Side-chain replacements in a minibinder against a phosphotransferase IIA component

The target is a phosphotransferase system IIA component from Vibrionales, or possibly one domain of it: MVIQFSGGKIIVTPHEVVVRLGHDNRVTLQAQAEAITLMGKGANVMIANGSESKWSVKLDDEEQLSAIAQTLGCDLL

The starting design is a 93-residue minibinder: DASDRRMAAAHEEAYREAEARGGVYQPVVVETRAAAPGPRSRVTIDLPDGDTLPVRKADPARVRDPVELRDGITLRPAPGRPGMLVIFVRRPQ

Predicted structure:
Amino acid sequence: MVIQFSGGKIIVTPHEVVVRLGHDNRVTLQAQAEAITLMGKGANVMIANGSESKWSVKLDDEEQLSAIAQTLGCDLL
Amino acid sequence: DASDRRMAAAHEEAYREAEARGGVYQPVVVETRAAAPGPRSRVTIDLPDGDTLPVRKADPARVRDPVELRDGITLRPAPGRPGMLVIFVRRPQ
């Protein structure tokens, strides 16, 4: 699944998330599904808390977070 | 979780800064850490010379002041938050 959002695009599989930022995709955020926390309710933030770097990115709306949650099989908080 | 709350707070500050500048930049908050067992997460930045920078190697001791890594990509420390960096990336038009 590929989600377009205001910061770039998100490539989601059941196993991982890859976020490609900017028009030239020069910044990449990556995390295995088990590292992802999705925070809705106005926050609209995806947090990855894994072994190399913890990162967060805000998405445009809760629908985008819900699509990610369904693909990963995790809860939306 | 206190760690998630600190990151969320840092993100809110960065988001407001980006909005104050016209919403042109996407902020990303990154906390670097030592390698540990468990699921992997990482941040990388493609540099102008063709190298790729893993952000874990851009630790706070090397990034004290805001720096433009390339056009549209700026990196700075998160004020008052040791170990946290903020990346601003120009959004697609």

All structures and effects here are computed rather than measured, with each effect drawn from a comparison of modelled interfaces.

The binder attaches through two strands. Its first pairs with the target backbone at K54 and S56, while its second runs along target R26 to Q30. The binder's helix lies across target K54 to K58, its loops surround target G50 to S53, and its tail rests near target G7 and G22. Each trial makes one or more replacements in the parent sequence, meaning the best binder so far.

1. R56K leaves the prediction about the same. The loop arginine forms a salt bridge with target E52, whereas lysine only grazes E52 and S53. Lysine keeps the charge but loses the close pairing, apparently at little cost.

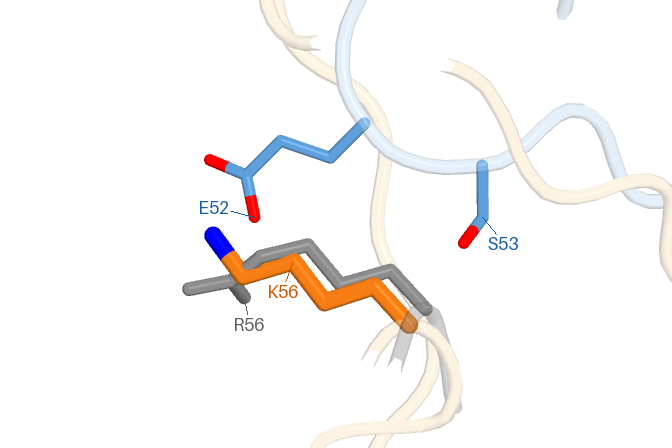
R56K beside target E52 and S53, with the old side chain gray, the new one orange and target residues blue. Dashes in these pictures mark polar contacts in a single prediction; the discussion ignores those that don't recur across predictions.

2. V43K/R90A/R91A has a negative predicted effect. Binder V43 sits against target L29 and W55, and lysine abandons both. Neither alanine holds a contact, so the hydrogen bond from R91 to target S6 disappears. The whole pose also shifts. Placing a charge at a hydrophobic patch is a plausible cause, although the tail replacements may contribute.

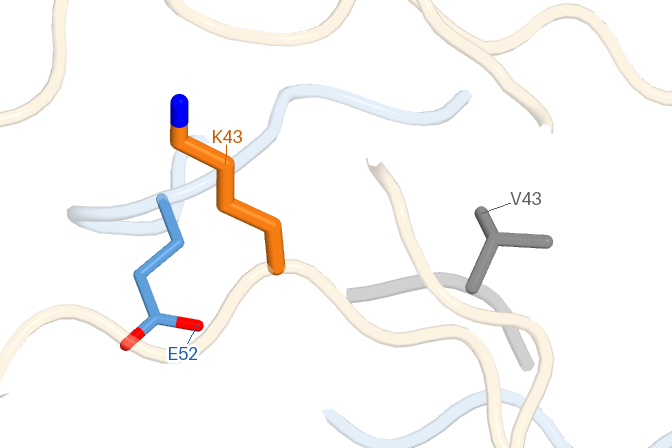
V43K near target E52, with the old binder laid onto the new pose.

3. For R56S, the predicted effect is neutral. Serine gives up both the charge and the salt bridge to target E52. Together with the lysine variant, this suggests that the starting design depends little on that bridge.

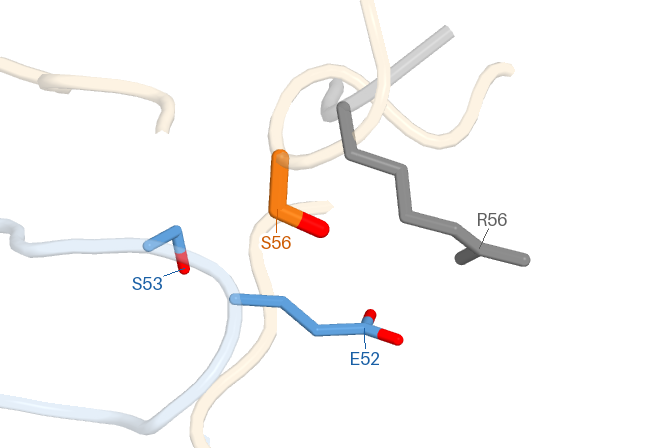
R56S beside target E52 and S53.

4. H11L has a positive predicted effect. The helix histidine hydrogen-bonds to target S56 and the K58 backbone. Leucine forfeits those bonds but lies against target S56, V57 and K58 and also reaches V45, while binder E12 gains a salt bridge to K58. A surface with two valines probably suits a nonpolar partner. L11 enters the parent sequence.

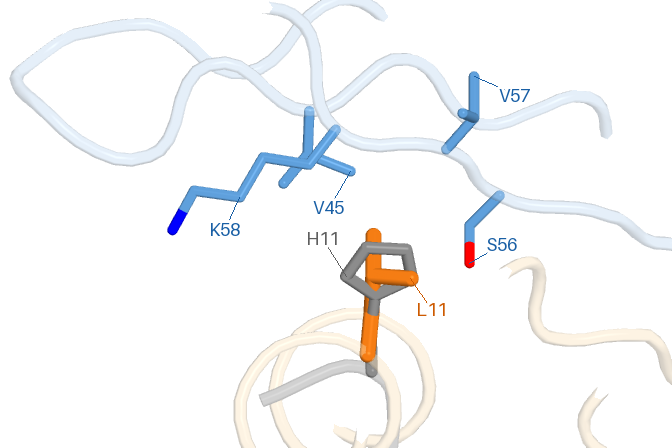
H11L with target V45, S56, V57 and K58.

5. S41A makes little predicted difference. Serine, in the second strand, hydrogen-bonds to the backbone of target G50 and S53. Alanine lacks the hydroxyl but still touches target A31 and bonds to S53 through its backbone. Small size may matter more here than polarity.

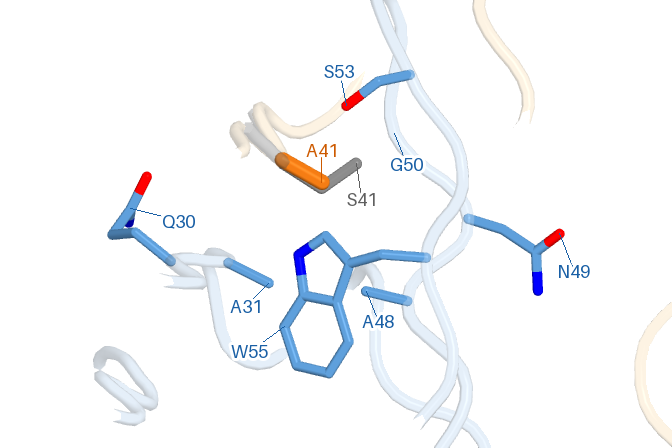
S41A among target residues including A31, A48, G50 and S53.

6. With R33N/S41A, the predicted effect is neutral. Alanine behaves as before. Asparagine loses the loop arginine's hydrogen bond to target N49, but also removes a positive charge from beside target K54, so loss and relief may cancel.

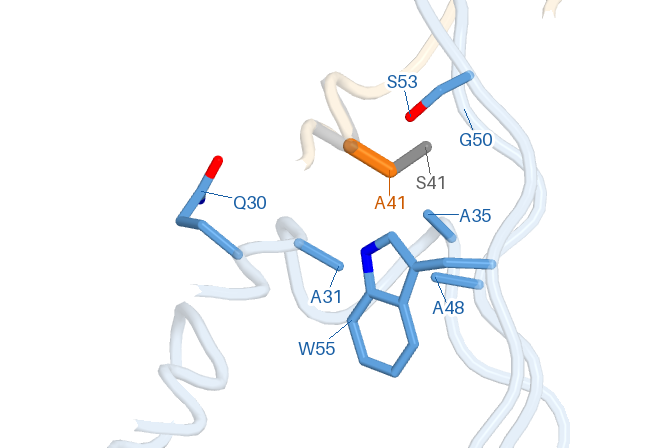
S41A with nearby target residues including A31, A35, G50 and S53.

7. The predicted effect of V89Y is negative. Valine fits against target L21 and V27. Tyrosine keeps both, reaches G22 and hydrogen-bonds to D24, while binder P92 slips off target G8. The added contacts do not explain the decline, though the larger ring may disturb the tail.

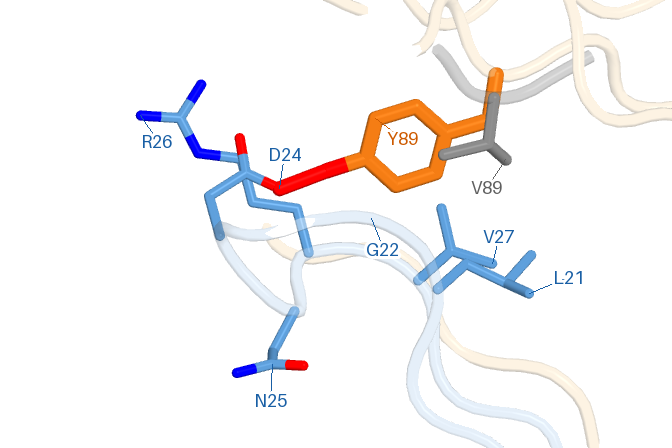
V89Y with target L21, G22, D24 and V27.

8. Q26H/A34S/S41Q comes out negative in the prediction. Histidine adds contact with target F5 and a bond to the K58 backbone, and binder position 34 stays peripheral. Glutamine at 41 bonds to target S53 and W55 but loses serine's backbone pairing with E52 and S53. It may be too long for this site, although the trial does not isolate it.

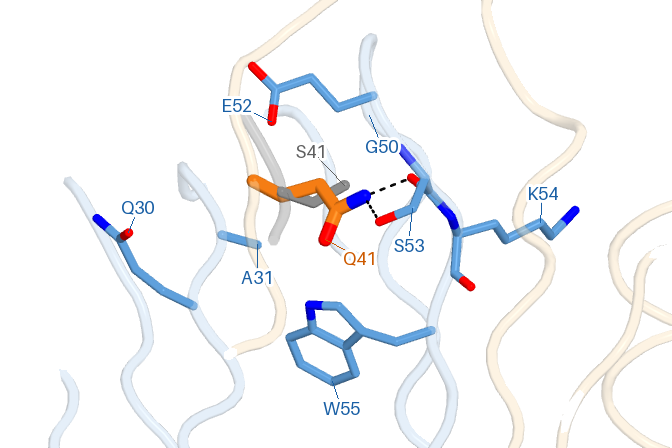
S41Q with target A31, G50, S53 and W55.

9. E31D/A34T produces no clear predicted change. Aspartate preserves glutamate's backbone pairing with target K54, which need not depend on side-chain length. Threonine, like alanine, only brushes the target loop around S51.

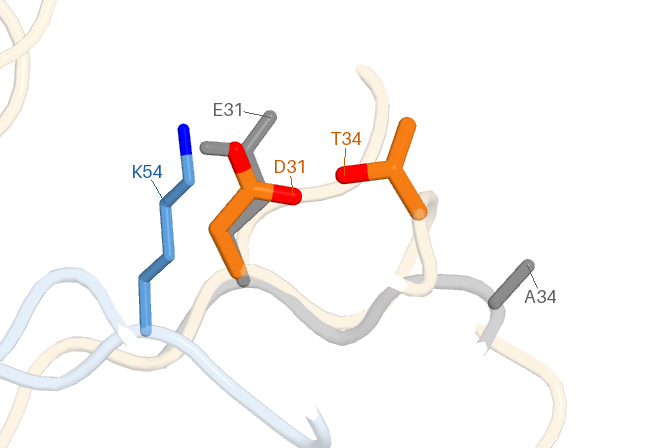
E31D/A34T shown with target K54.

10. For T32P/V55I, the predicted effect is positive. Proline, like threonine, has only slight contact with target E52 and S53. Isoleucine gains a backbone hydrogen bond to S53 where valine had no lasting contact, and binder R33, A36 and S41 add bonds to target G50 or S51. A stiffer or better-filled pair of loops could explain this. Both replacements are carried forward, their separate contributions unknown.

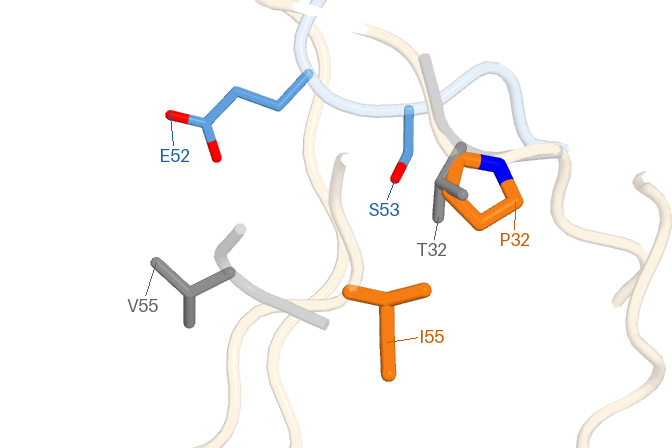
T32P/V55I beside target E52 and S53.

11. G38A/D46G has a negative predicted effect. Binder position 38 remains at the fringe of target Q32. Glycine at 46 keeps the backbone pairing with target R26 but has no side chain to rest against it, and its flexibility may loosen the strand.

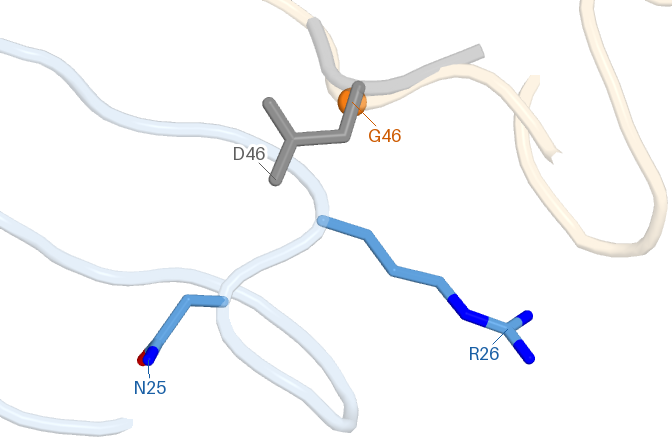
D46G beside target N25 and R26.

12. The predicted effect of S3Q/L11H/P32L is negative. Glutamine loses serine's hydrogen bond to target K54. Histidine recovers its polar bonds but leaves target V45, and leucine at 32 hardly meets the target. The result agrees with the earlier preference for L11, though all three replacements could contribute.

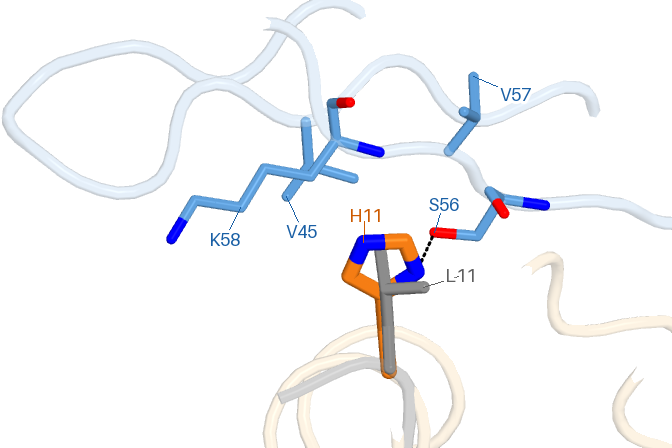
L11H with target V45, S56, V57 and K58.

13. D1S/Y15T/R42M gives a positive predicted effect. Binder position 1 stays off the interface, and threonine largely gives up tyrosine's contact with target K58. Methionine retains arginine's backbone bonds to target Q30 and W55 while settling against Q30 and E52. Elsewhere, binder V30 meets target W55 and binder R33 loses several hydrogen bonds. The new packing may outweigh the losses, but no single replacement can be credited. All three join the parent sequence.

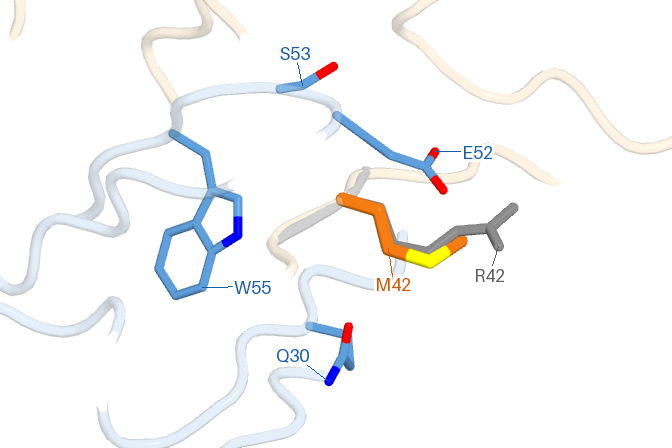
R42M with target Q30, E52, S53 and W55.

14. With A36L/P92T, the predicted effect is negative. Leucine, like alanine, only skims target S51. The tail proline touches target G7, G8, G22 and H23, while threonine keeps just the last two. Proline's compact ring seems better shaped to span these glycine-containing loops.

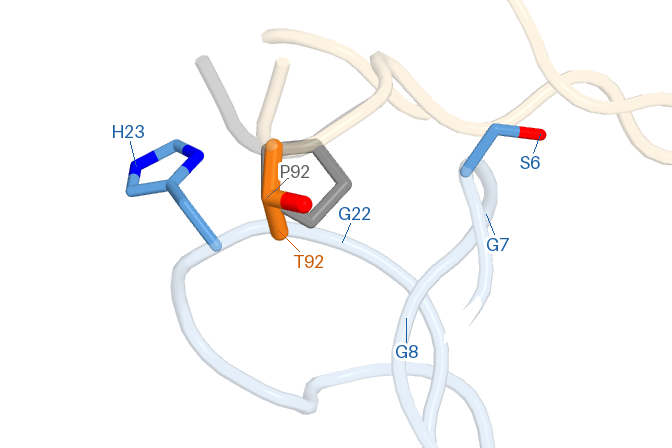
P92T with target G7, G8, G22 and H23.

15. A36F/R91L is negative in its predicted effect. Phenylalanine makes fuller contact with target G50 and S51 than alanine does. Leucine trades arginine's hydrogen bond to target S6 for contact with G7, and binder V30 leaves target W55. These losses may exceed whatever the ring adds.

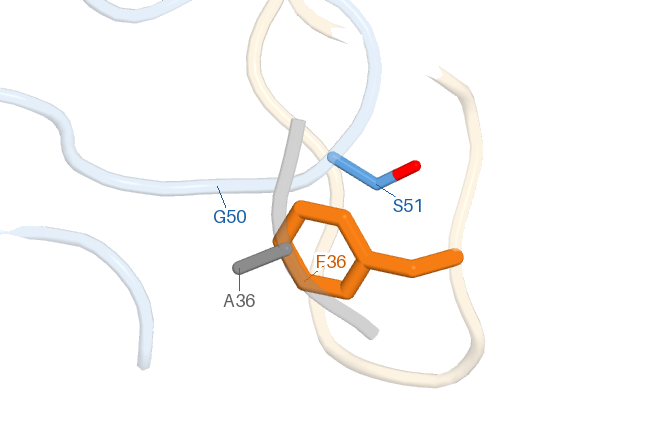
A36F beside target G50 and S51, with the old binder laid onto the new pose.

16. D46Y/R70Y has a strongly negative predicted effect. Both tyrosines still touch target R26. The like charge of binder R70 is removed, but so is the salt bridge from binder D46. Losing that bridge, or crowding two rings around one arginine, may be responsible.

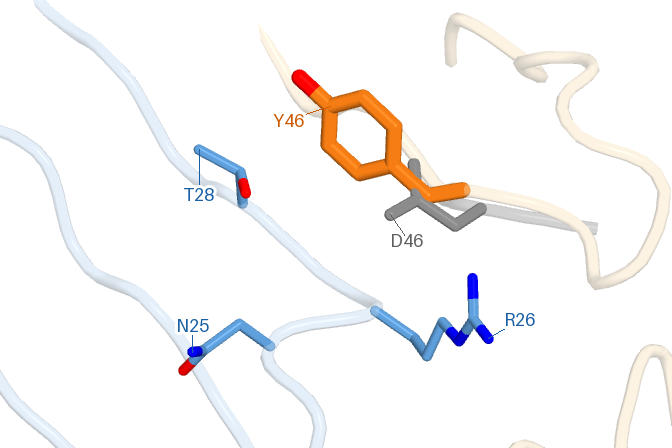
D46Y with target N25, R26 and T28.

17. For Q26Y/V89W/P92Q, the predicted effect is strongly negative. Tyrosine extends glutamine's contact with target G7 to F5, L21 and V57. However, tryptophan loses valine's contact with target V27, and glutamine at 92 keeps none of proline's partners. This echoes the earlier results at binder positions 89 and 92, and leaves the tyrosine's own effect unknown.

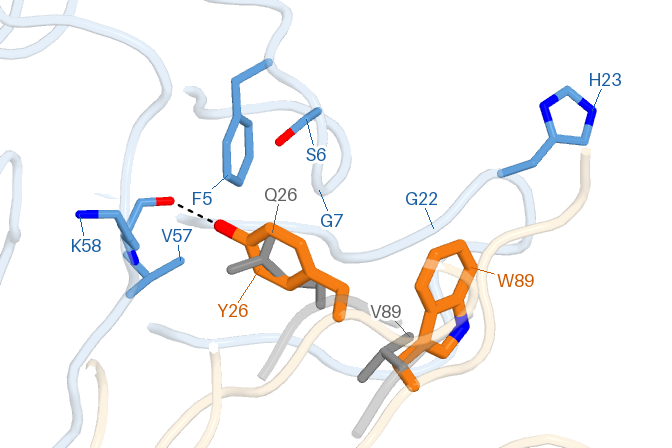
Q26Y/V89W with target residues including F5, G7, G22 and V57.

18. I55V/R56I has a large negative predicted effect. Valine loses isoleucine's light touch on target S53, and isoleucine at 56 lies against E52 and S53 without arginine's salt bridge. The binder's first strand also sheds contacts. Because that bridge was dispensable earlier, altered loop shape from either replacement seems a likelier cause than charge alone.

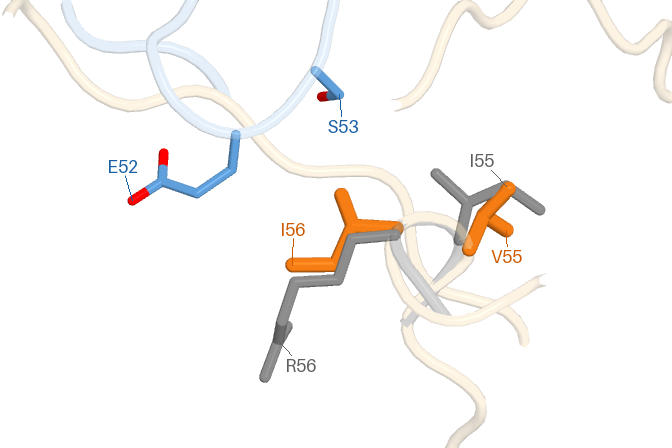
I55V/R56I beside target E52 and S53.

The best design is the parent sequence from trial 13, which carries D1S/H11L/Y15T/T32P/R42M/V55I. It ranks far above the start and has a confidently predicted interface: SASDRRMAAALEEATREAEARGGVYQPVVVEPRAAAPGPRSMVTIDLPDGDTLPIRKADPARVRDPVELRDGITLRPAPGRPGMLVIFVRRPQ

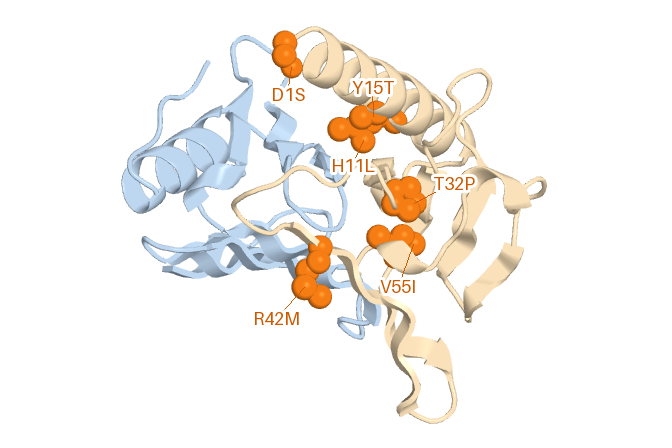
The final complex, with the target pale blue, the binder pale orange and side chains that differ from the start as orange spheres.

Against this target, the predictions favor a binder that pairs its backbone through positions 29 and 31 and along 40 to 46, with nonpolar V28, V43 and I45 covering target V27, L29 and W55. Leucine over histidine at binder position 11 is the one gain shown in isolation. P32 with I55, and M42 with S1 and T15, are favored as groups. The better-ranked binders also keep a small residue at 41, aspartate at 46 facing target R26, a compact valine at 89, and R91 and P92 in the tail.

The predictions disfavor a large aromatic at binder position 89. On the less certain evidence of combined replacements, they also disfavor a charge at 43, a long side chain at 41, glycine or tyrosine at 46, valine and isoleucine together at 55 and 56, and loss of the tail's arginine or proline.